# Designing a nanobody against an antitermination protein

The target is an antitermination protein from Enterobacterales.

Target sequence: MHDMYEVLDRWGAWAAADNSGVDWQPIAAGFKGLLPHGKKIRLQCDDDEGIMIDGCVARLYKYKPDEYELIIAHFVIGISLRSIAKRRRCSDGTIRKQLQTALGFINGVMYMLK

Starting nanobody, numbered sequentially along its chain: QVQLVESGGGLVQPGGSLRLSCAASGFTLSDYIMIWVRQAPGKGPEWIAYIGRDLSYIRDDSTKGRFTISRDNAKNTLYLQMTSLKPEDTALYYCARIGYVRVGSLYRGPGTQVTVSS

Structure prediction before any mutation:
């Protein structure tokens, strides 16, 4: 059993970095240079894995938009789970449970695609 | 067809206030994660505020509690209220939409200039 938190952490670093040959849409500049990355070096997944996980996360948007926002806010933007909990006016435990549900969904989609 | 147009910038004295607007067209603003970004002359861009469906967040290390993000869904418009402005807040300010199909995609407007000077 692999650690889905670490999988998404590497993906989030990949999504936030300017280090891929992936052709982003012409109008979209991507996150590179705009996000609060850089306080610490984060391990990144490769482009093939990044593209695959990106598609899995995008599917979450349609069915569970609150979980999608949690994934983007935490893994890509870098907002702490505690800060998210405060802003949503719920406990840290509630946010962590929601995160585990989101990670489970993404893991299930990844398994179906492999 | 996606457009973001910022307005409300200008020249203001230190300690003053401005409200920036970001008018969105071609999409429903409340369906997306939106951010405000600023870029000072000769510097790299810096995100300063985030708003999603039910989450908003101001980056405290850059604004020190002086900025507020909000939106008006009826007008499809995003706002950045700035108070106690300082010369170091001088920058081009623009809003950006985070993509939902490709997370790394970003649509942005041309920006509105804020200049804080005596």
């Amino acid at each position: 059993m692999h650690d889905m938190y670490e999988v998404l952490d590497r993906w989030g670093a990949w999504a936030a970095a300017d280090n891929s040959g992936v052709d982003w849409q012409p109008i979209a500049a991507g996150f590179k240079g705009l996000l609060p990355h850089g306080k610490k070096i984060r391990l990144q997944c490769d482009d093939d894995e990044g593209i695959m996980i990106d598609g899995c996360v995008a599917r979450l948007y349609k069915y569970k938009p609150d979980e999608y926002e949690l994934i983007i806010a935490h893994f890509v933007i870098g907002i702490s789970l505690r800060s998210i909990a405060k802003r949503r006016r719920c406990s840290d435990g509630t946010i962590r449970k929601q995160l585990q549900t989101a990670l489970g969904f993404i893991n299930g989609v990844m398994y179906m695609l492999k | 067809q996606v457009q973001l147009v910022e307005s409300g910038g200008g020249l203001v004295q230190p300690g003053g206030s401005l409200r920036l607007s970001c008018a969105a067209s071609g999409f429903t603003l409340s369906d997306y994660i939106m951010i405000w970004v600023r870029q000072a002359p000769g510097k790299g861009p810096e995100w300063i505020a985030y708003i999603g469906r039910d989450l908003s967040y101001i980056r405290d290390d850059s604004t020190k509690g002086r900025f507020t993000i909000s939106r008006d869904n009826a007008k499809n418009t995003l706002y950045l209220q700035m108070t106690s402005l300082k010369p170091e807040d001088t920058a081009l300010y623009y809003c950006a939409r985070i993509g939902y199909v490709r997370v790394g995609s970003l649509y942005r407007g041309p920006g509105t200039q804020v200049t804080v000077s005596s």

All structures and binding changes described here are a computational model's predictions, not experimental observations.

## Around target Glu69 and Asp54

What happens when binder Asp54 changes to Thr and Leu55 to Ile, both in CDR2?

Prediction: The pair is expected to help. Binder Asp54 formed a salt bridge with target Arg88 but sat near the target's acidic Asp66 and Glu69. Neutral Thr hydrogen-bonds to both Glu69 and Arg88, probably easing repulsion. Ile55 keeps leucine's contact with target Arg87 and adds Glu69, Ile84 and Arg88. Either substitution could be responsible, and both enter the running best.

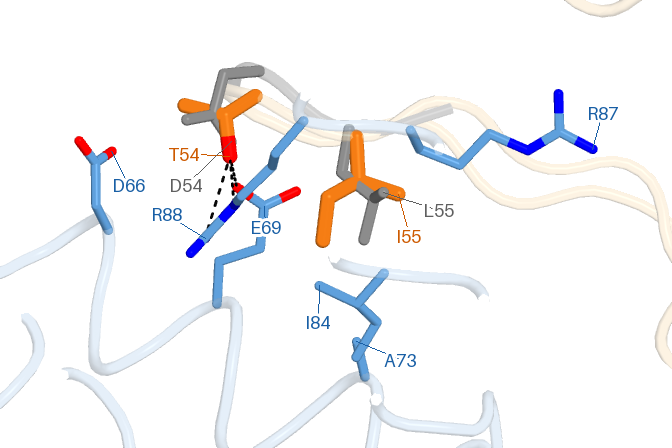
Binder Asp54 to Thr and Leu55 to Ile, with old side chains gray, new ones orange, and target residues including Glu69, Arg87 and Arg88 blue. Only one of the repeated predictions is pictured each time, with dashes for its possible hydrogen bonds; only those that persist from model to model count as bonds in the text.

What if two binder glycines gain side chains, Gly52 to Asn in CDR2 and Gly104 to Tyr in CDR3?

Prediction: Binding is predicted to weaken sharply. Both glycines only grazed the target. Asn52 gains a hydrogen bond to target Glu69, but Tyr104 finds little to touch, and the nanobody shifts, losing framework contacts with target Leu34. One or both sites may lack room.

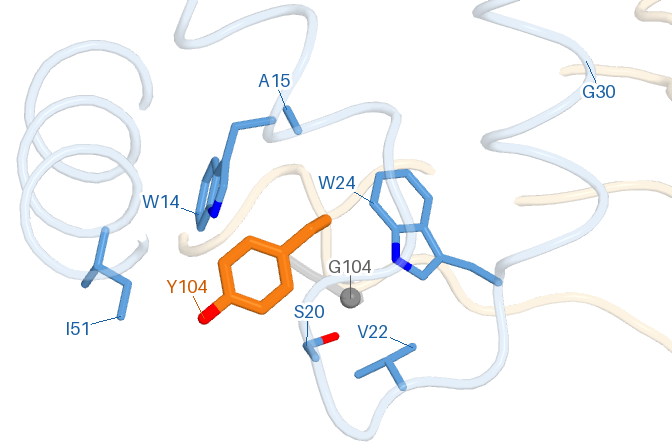
Binder Gly104 to Tyr, with target Trp24, Gly30 and Ile51.

How does the binder fare with Arg53 to Tyr in CDR2 and Val103 to Ile in CDR3?

Prediction: This variant is predicted to strengthen binding and becomes the running best. Tyr53 gives up arginine's salt bridge to target Asp66 but lies against Tyr61, Pro65, Tyr68 and Glu69. Ile103 keeps a backbone hydrogen bond to target Asp54 and, one carbon larger, nestles against target Trp11, Val57 and Ile72. Broader packing at either site may explain the gain.

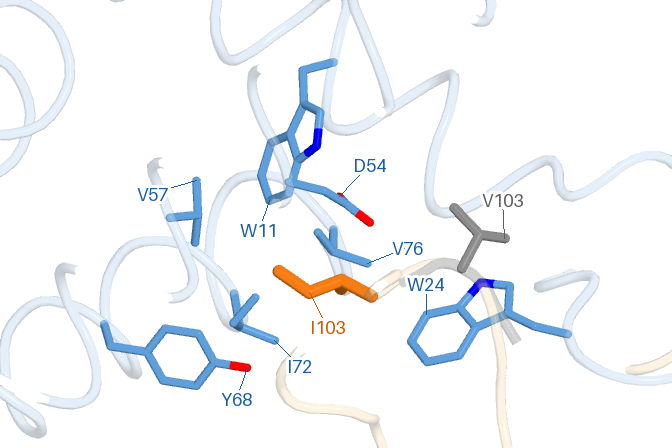
Binder Val103 to Ile, with target Trp11, Asp54, Val57 and Ile72.

## CDR2 along the target's helices

What follows from binder Tyr57 to Asn in CDR2 with Tyr100 to Gly in CDR3?

Prediction: These substitutions are expected to hurt badly. Tyr57 covered target Ile79, Ser83 and Arg87, while Tyr100 rested on target Tyr61. The variant cannot be placed reliably on the target, so the loss of ring packing is only a plausible cause.

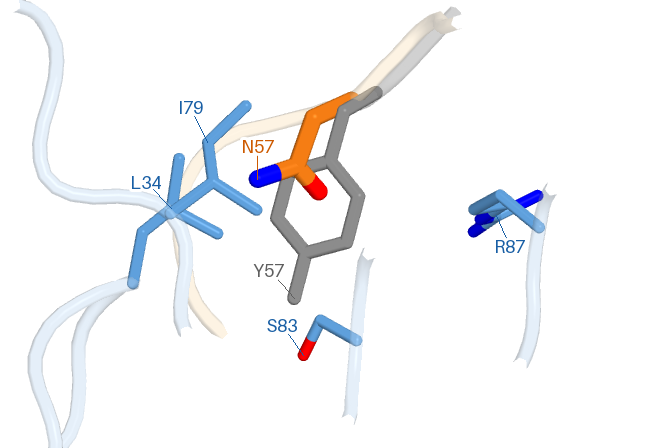
Binder Tyr57 to Asn, overlaid on the earlier design's pose, with target Ile79, Ser83 and Arg87.

And binder Tyr53 to Gly with Arg59 to Trp, both in CDR2?

Prediction: Much weaker binding is predicted. Glycine removes the ring that lay along target Tyr61 and Tyr68, whereas Arg59 had no consistent partner. No dependable arrangement emerges to show what the tryptophan does.

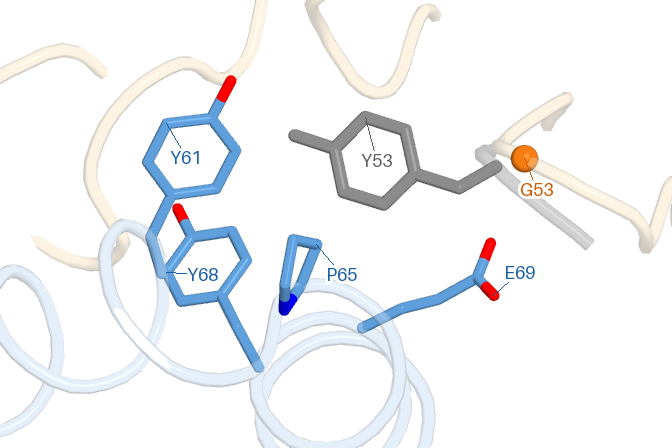
Binder Tyr53 to Gly, overlaid on the earlier design's pose, with target Tyr61, Pro65, Tyr68 and Glu69.

What does binder Tyr53 to Gln do alone?

Prediction: It is expected to hurt greatly. The backbone hydrogen bond to target Glu69 survives, but the packing against Tyr61, Pro65, Tyr68 and Glu69 goes, and the nanobody moves. A flexible polar chain apparently cannot replace a flat ring on this partly aromatic patch.

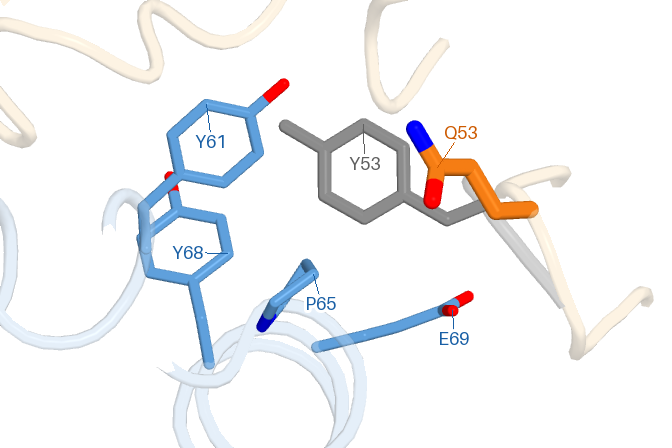
Binder Tyr53 to Gln, with target Tyr61, Pro65, Tyr68 and Glu69.

What about returning binder Tyr53 to Arg, alongside Ile98 to Val in CDR3?

Prediction: The combination is predicted to weaken binding. Arg53 regains its salt bridge to target Asp66 and still touches Pro65, but leaves both target tyrosines. Binder position 98 only brushes target Ile72 with either side chain, which suggests that the salt bridge does not repay the lost packing.

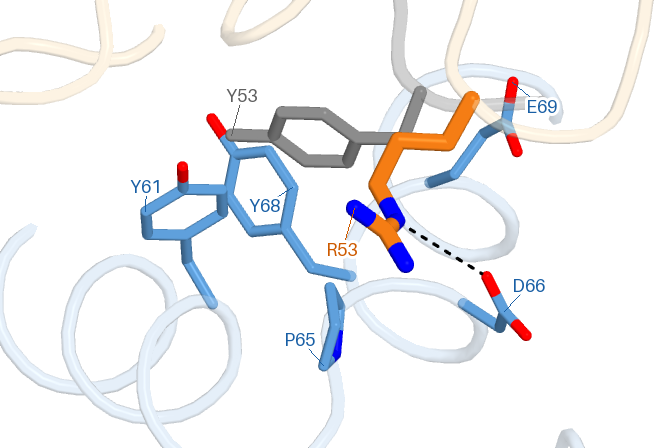
Binder Tyr53 to Arg, with target Tyr61, Pro65, Asp66 and Tyr68.

## Nonpolar surfaces at target Trp11, Trp24 and Ile79

How does the binder respond to Tyr57 to Met with Ile103 to Tyr?

Prediction: Binding is predicted to weaken substantially. Met57 retains tyrosine's packing partners but loses the hydrogen bond to target Ser83. Tyr103 no longer meets target Trp11, Val57 or Ile72, and the nanobody repositions. The ring may be too bulky for isoleucine's niche, though the two effects cannot be separated.

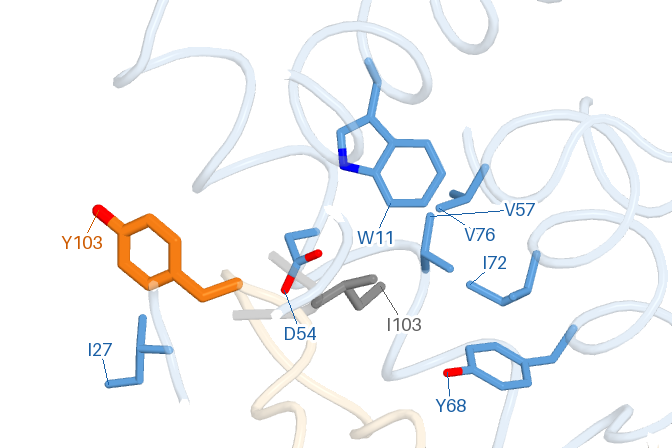
Binder Ile103 to Tyr, with target Trp11, Asp54, Val57 and Ile72.

What comes of binder Leu106 to Phe in CDR3?

Prediction: Binding is expected to stay about the same, and the running best keeps Leu106. The nanobody shifts, and contact with target Trp24 gives way to contact with Phe31, perhaps an even trade between hydrophobic partners.

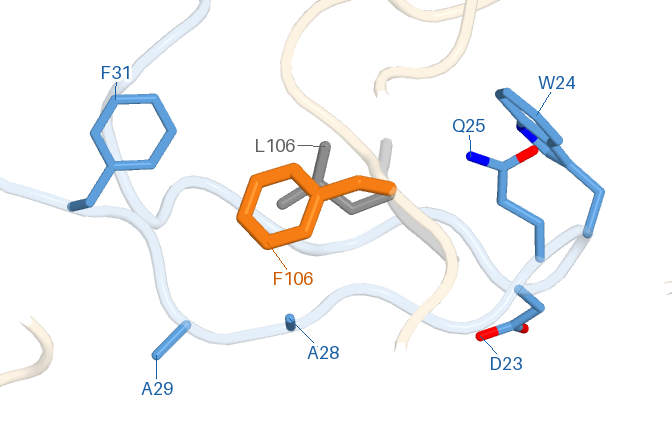
Binder Leu106 to Phe, with target Trp24 and Phe31.

What if the only substitution is binder Tyr57 to Ala?

Prediction: This is expected to hurt severely. Alanine scarcely reaches target Ile79 and Arg87 and loses the hydrogen bond to Ser83. As the nanobody moves, its Tyr50 also loses a hydrogen bond to target Glu69. The large side chain seems to help seat CDR2.

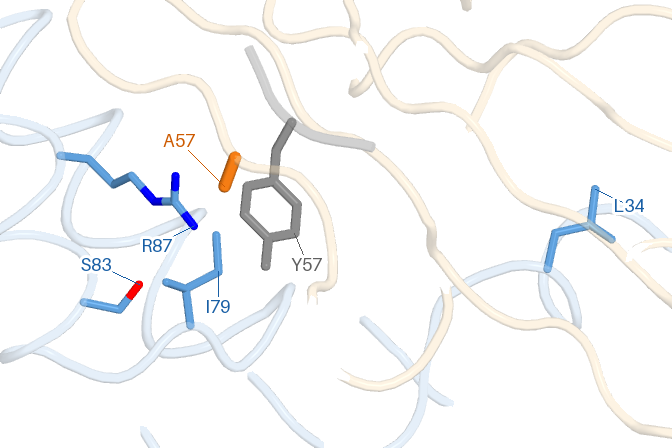
Binder Tyr57 to Ala, with target Ile79, Ser83 and Arg87.

## From target Tyr61 to Ile72

How does binder Gly52 to Asn behave by itself?

Prediction: It is predicted to weaken binding sharply. Gly52 lightly touched target Glu69, and with Asn the model settles on no reliable complex. The loop may need glycine's small size or backbone freedom, which could also account for the earlier paired result.

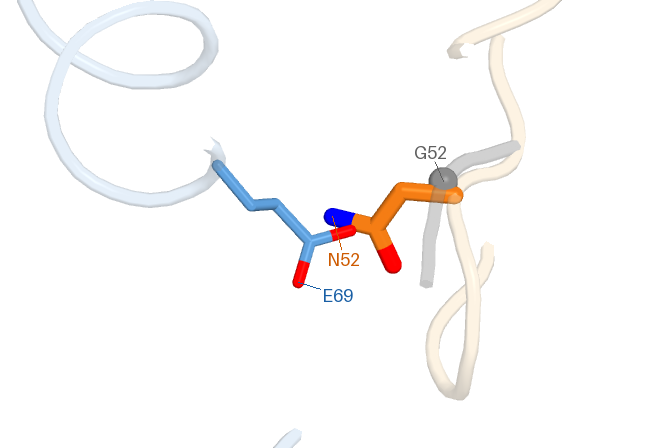
Binder Gly52 to Asn, overlaid on the earlier design's pose, with target Glu69.

What is the effect of binder Thr54 to Lys with Ile98 to Tyr?

Prediction: Together they are expected to hurt a great deal. Thr54 hydrogen-bonded to target Glu69 and Arg88, and Ile98 skimmed target Ile72 and Ile77. Lysine might repel Arg88, or tyrosine might crowd the interface, but the variant's placement is too uncertain to tell.

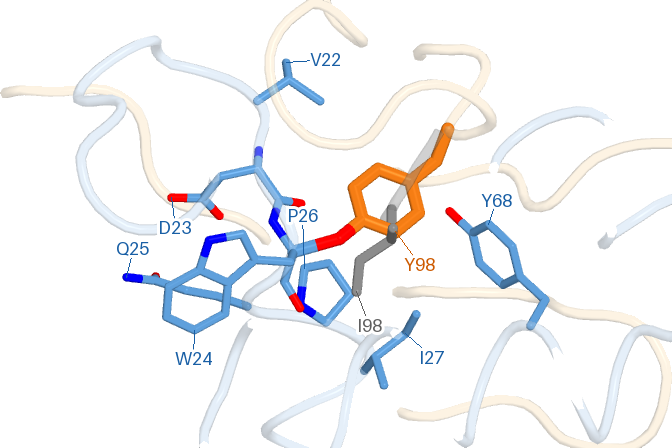
Binder Ile98 to Tyr, with target Trp24, Ile27 and Tyr68.

Where does binder Tyr100 to Arg lead?

Prediction: It is predicted to strengthen binding and joins the running best. Arginine's long chain preserves the packing against target Tyr61, and the residue adds a hydrogen bond to it. Binder Ile103 also gains contacts with target Ala15 and Tyr68, so CDR3 may sit more snugly.

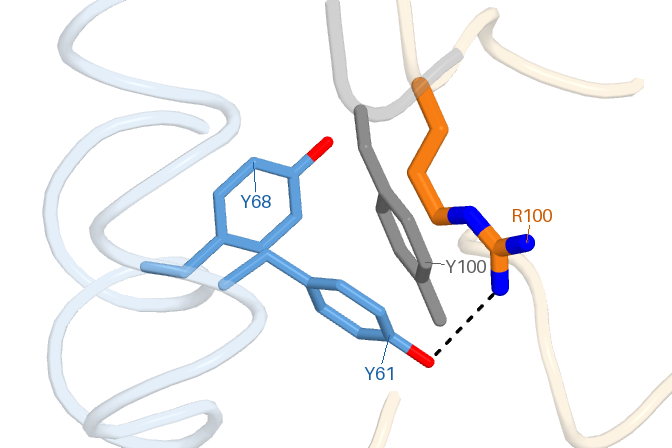
Binder Tyr100 to Arg, with target Tyr61 and Tyr68.

What happens with binder Tyr53 to Met plus Arg102 to Leu in CDR3?

Prediction: This variant is expected to hurt. Met53 touches target Tyr61 and Glu69 but misses Pro65 and Tyr68. Where Arg102 hardly met the target, Leu102 engages its Trp11, Asp54 and Val76. However, the nanobody shifts and its Ile103 loses target Trp11, Ala15 and Tyr68, so the new contacts may come at a neighbor's expense.

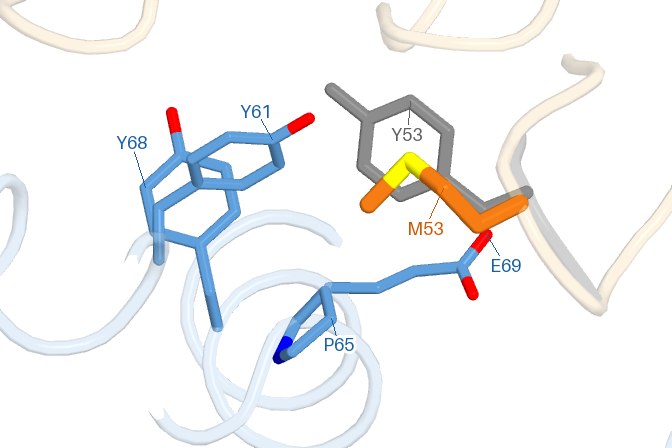
Binder Tyr53 to Met, with target Tyr61, Pro65, Tyr68 and Glu69.

## The charged patch at target Glu69, Arg87 and Arg88

How do binder Ile55 to His and Ser56 to Asp affect CDR2's fit?

Prediction: Binding is predicted to weaken greatly. Asp56 turns serine's faint contact with target Arg87 into a salt bridge. His55 hydrogen-bonds to target Arg88 but loses packing against Ile84 and Arg87, and in the shifted complex binder Thr54 loses its bond to Arg88. The new polar contacts apparently cannot compensate.

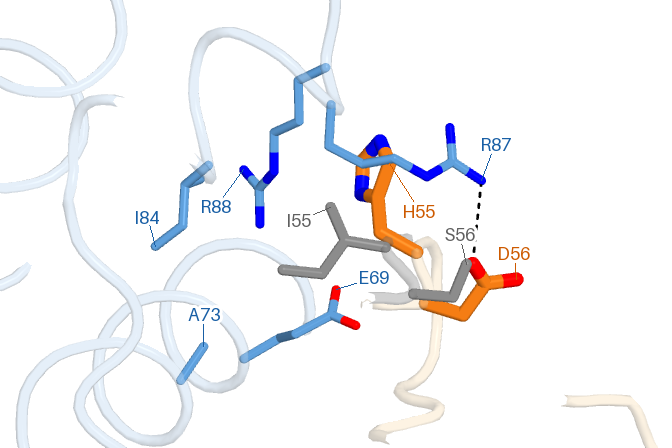
Binder Ile55 to His and Ser56 to Asp, with target Glu69, Ile84, Arg87 and Arg88.

What about binder Ile55 to Tyr with Gly104 to Met?

Prediction: The pair is expected to hurt badly. Met104 reaches target Trp14, Val22 and Trp24, but Tyr55 retains only target Arg88 among isoleucine's partners. The nanobody moves, and its Tyr50 and Thr54 lose their side-chain hydrogen bonds to the target. Extra bulk at either site may unseat CDR2.

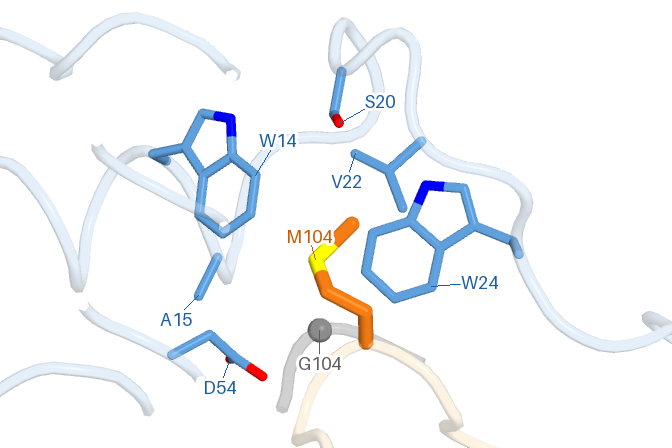
Binder Gly104 to Met, with target Trp14, Val22 and Trp24.

What results from returning binder Thr54 to Asp while changing Arg100 to Ser?

Prediction: Weaker binding is expected. Asp54 recovers the salt bridge to target Arg88 but again puts a negative charge beside Glu69. Ser100 still touches target Tyr61 and gains a backbone hydrogen bond to Tyr68, but loses the bond to Tyr61. Either trade could be costly.

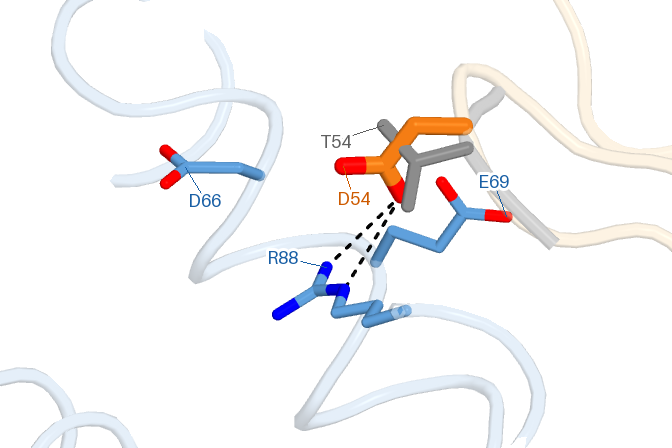
Binder Thr54 to Asp, with target Asp66, Glu69 and Arg88.

How does the binder fare with Tyr53 to Pro and, in CDR3, Tyr107 to Arg?

Prediction: These substitutions are predicted to weaken binding. Proline touches only target Glu69 and, lacking an amide hydrogen, cannot donate a backbone hydrogen bond to it. Arg107 meets target Ile27 where tyrosine had no stable partner, seemingly too little to offset the loss.

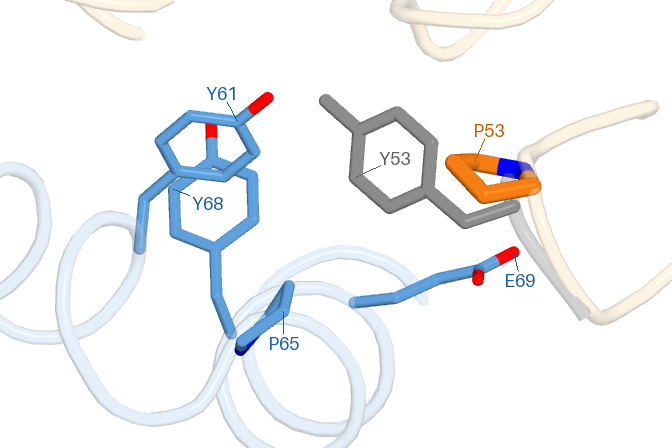
Binder Tyr53 to Pro, with target Tyr61, Pro65, Tyr68 and Glu69.

## The whole interface

The best design overall carries Arg53 to Tyr, Asp54 to Thr, Leu55 to Ile, Tyr100 to Arg and Val103 to Ile. It is predicted to bind far more strongly than the starting nanobody, with a confidently modelled interface.

Final sequence: QVQLVESGGGLVQPGGSLRLSCAASGFTLSDYIMIWVRQAPGKGPEWIAYIGYTISYIRDDSTKGRFTISRDNAKNTLYLQMTSLKPEDTALYYCARIGRVRIGSLYRGPGTQVTVSS

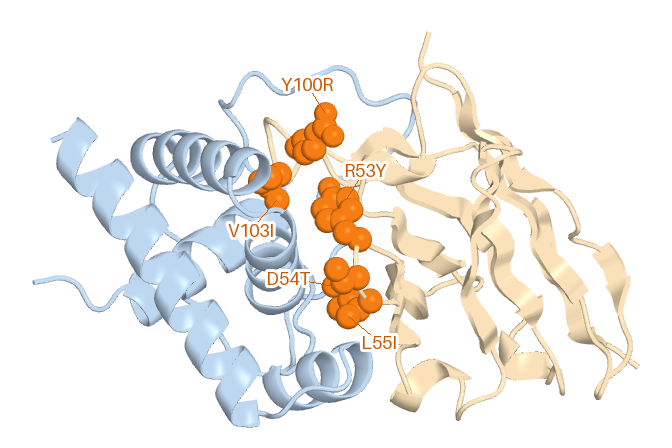
The final complex, with the target pale blue, the binder pale orange, and side chains that differ from the start as orange spheres.

The predictions favor a CDR2 seated around target Glu69. At binder position 53 they favor tyrosine against target Tyr61, Pro65 and Tyr68, and at binder position 57 another tyrosine over target Ile79, Ser83 and Arg87. In CDR3, Arg100 both packs against and hydrogen-bonds to target Tyr61. Single substitutions support these choices, as well as keeping binder Gly52.

Paired substitutions suggest a small, neutral hydrogen-bonding residue at binder position 54, between target Glu69 and Arg88. They also point to branched aliphatic side chains at binder positions 55, against target Ile84, and 103, against target Trp11 and Ile72. Binder Ile33, Trp47 and Tyr50 add packing but were never varied.

The predictions disfavor removing the rings at binder positions 53 and 57 and, less certainly, placing a charge at 54, rings at 55 or 103, or bulk at 104. A new salt bridge or peripheral contact is not expected to help if it costs the central packing and hydrogen bonds.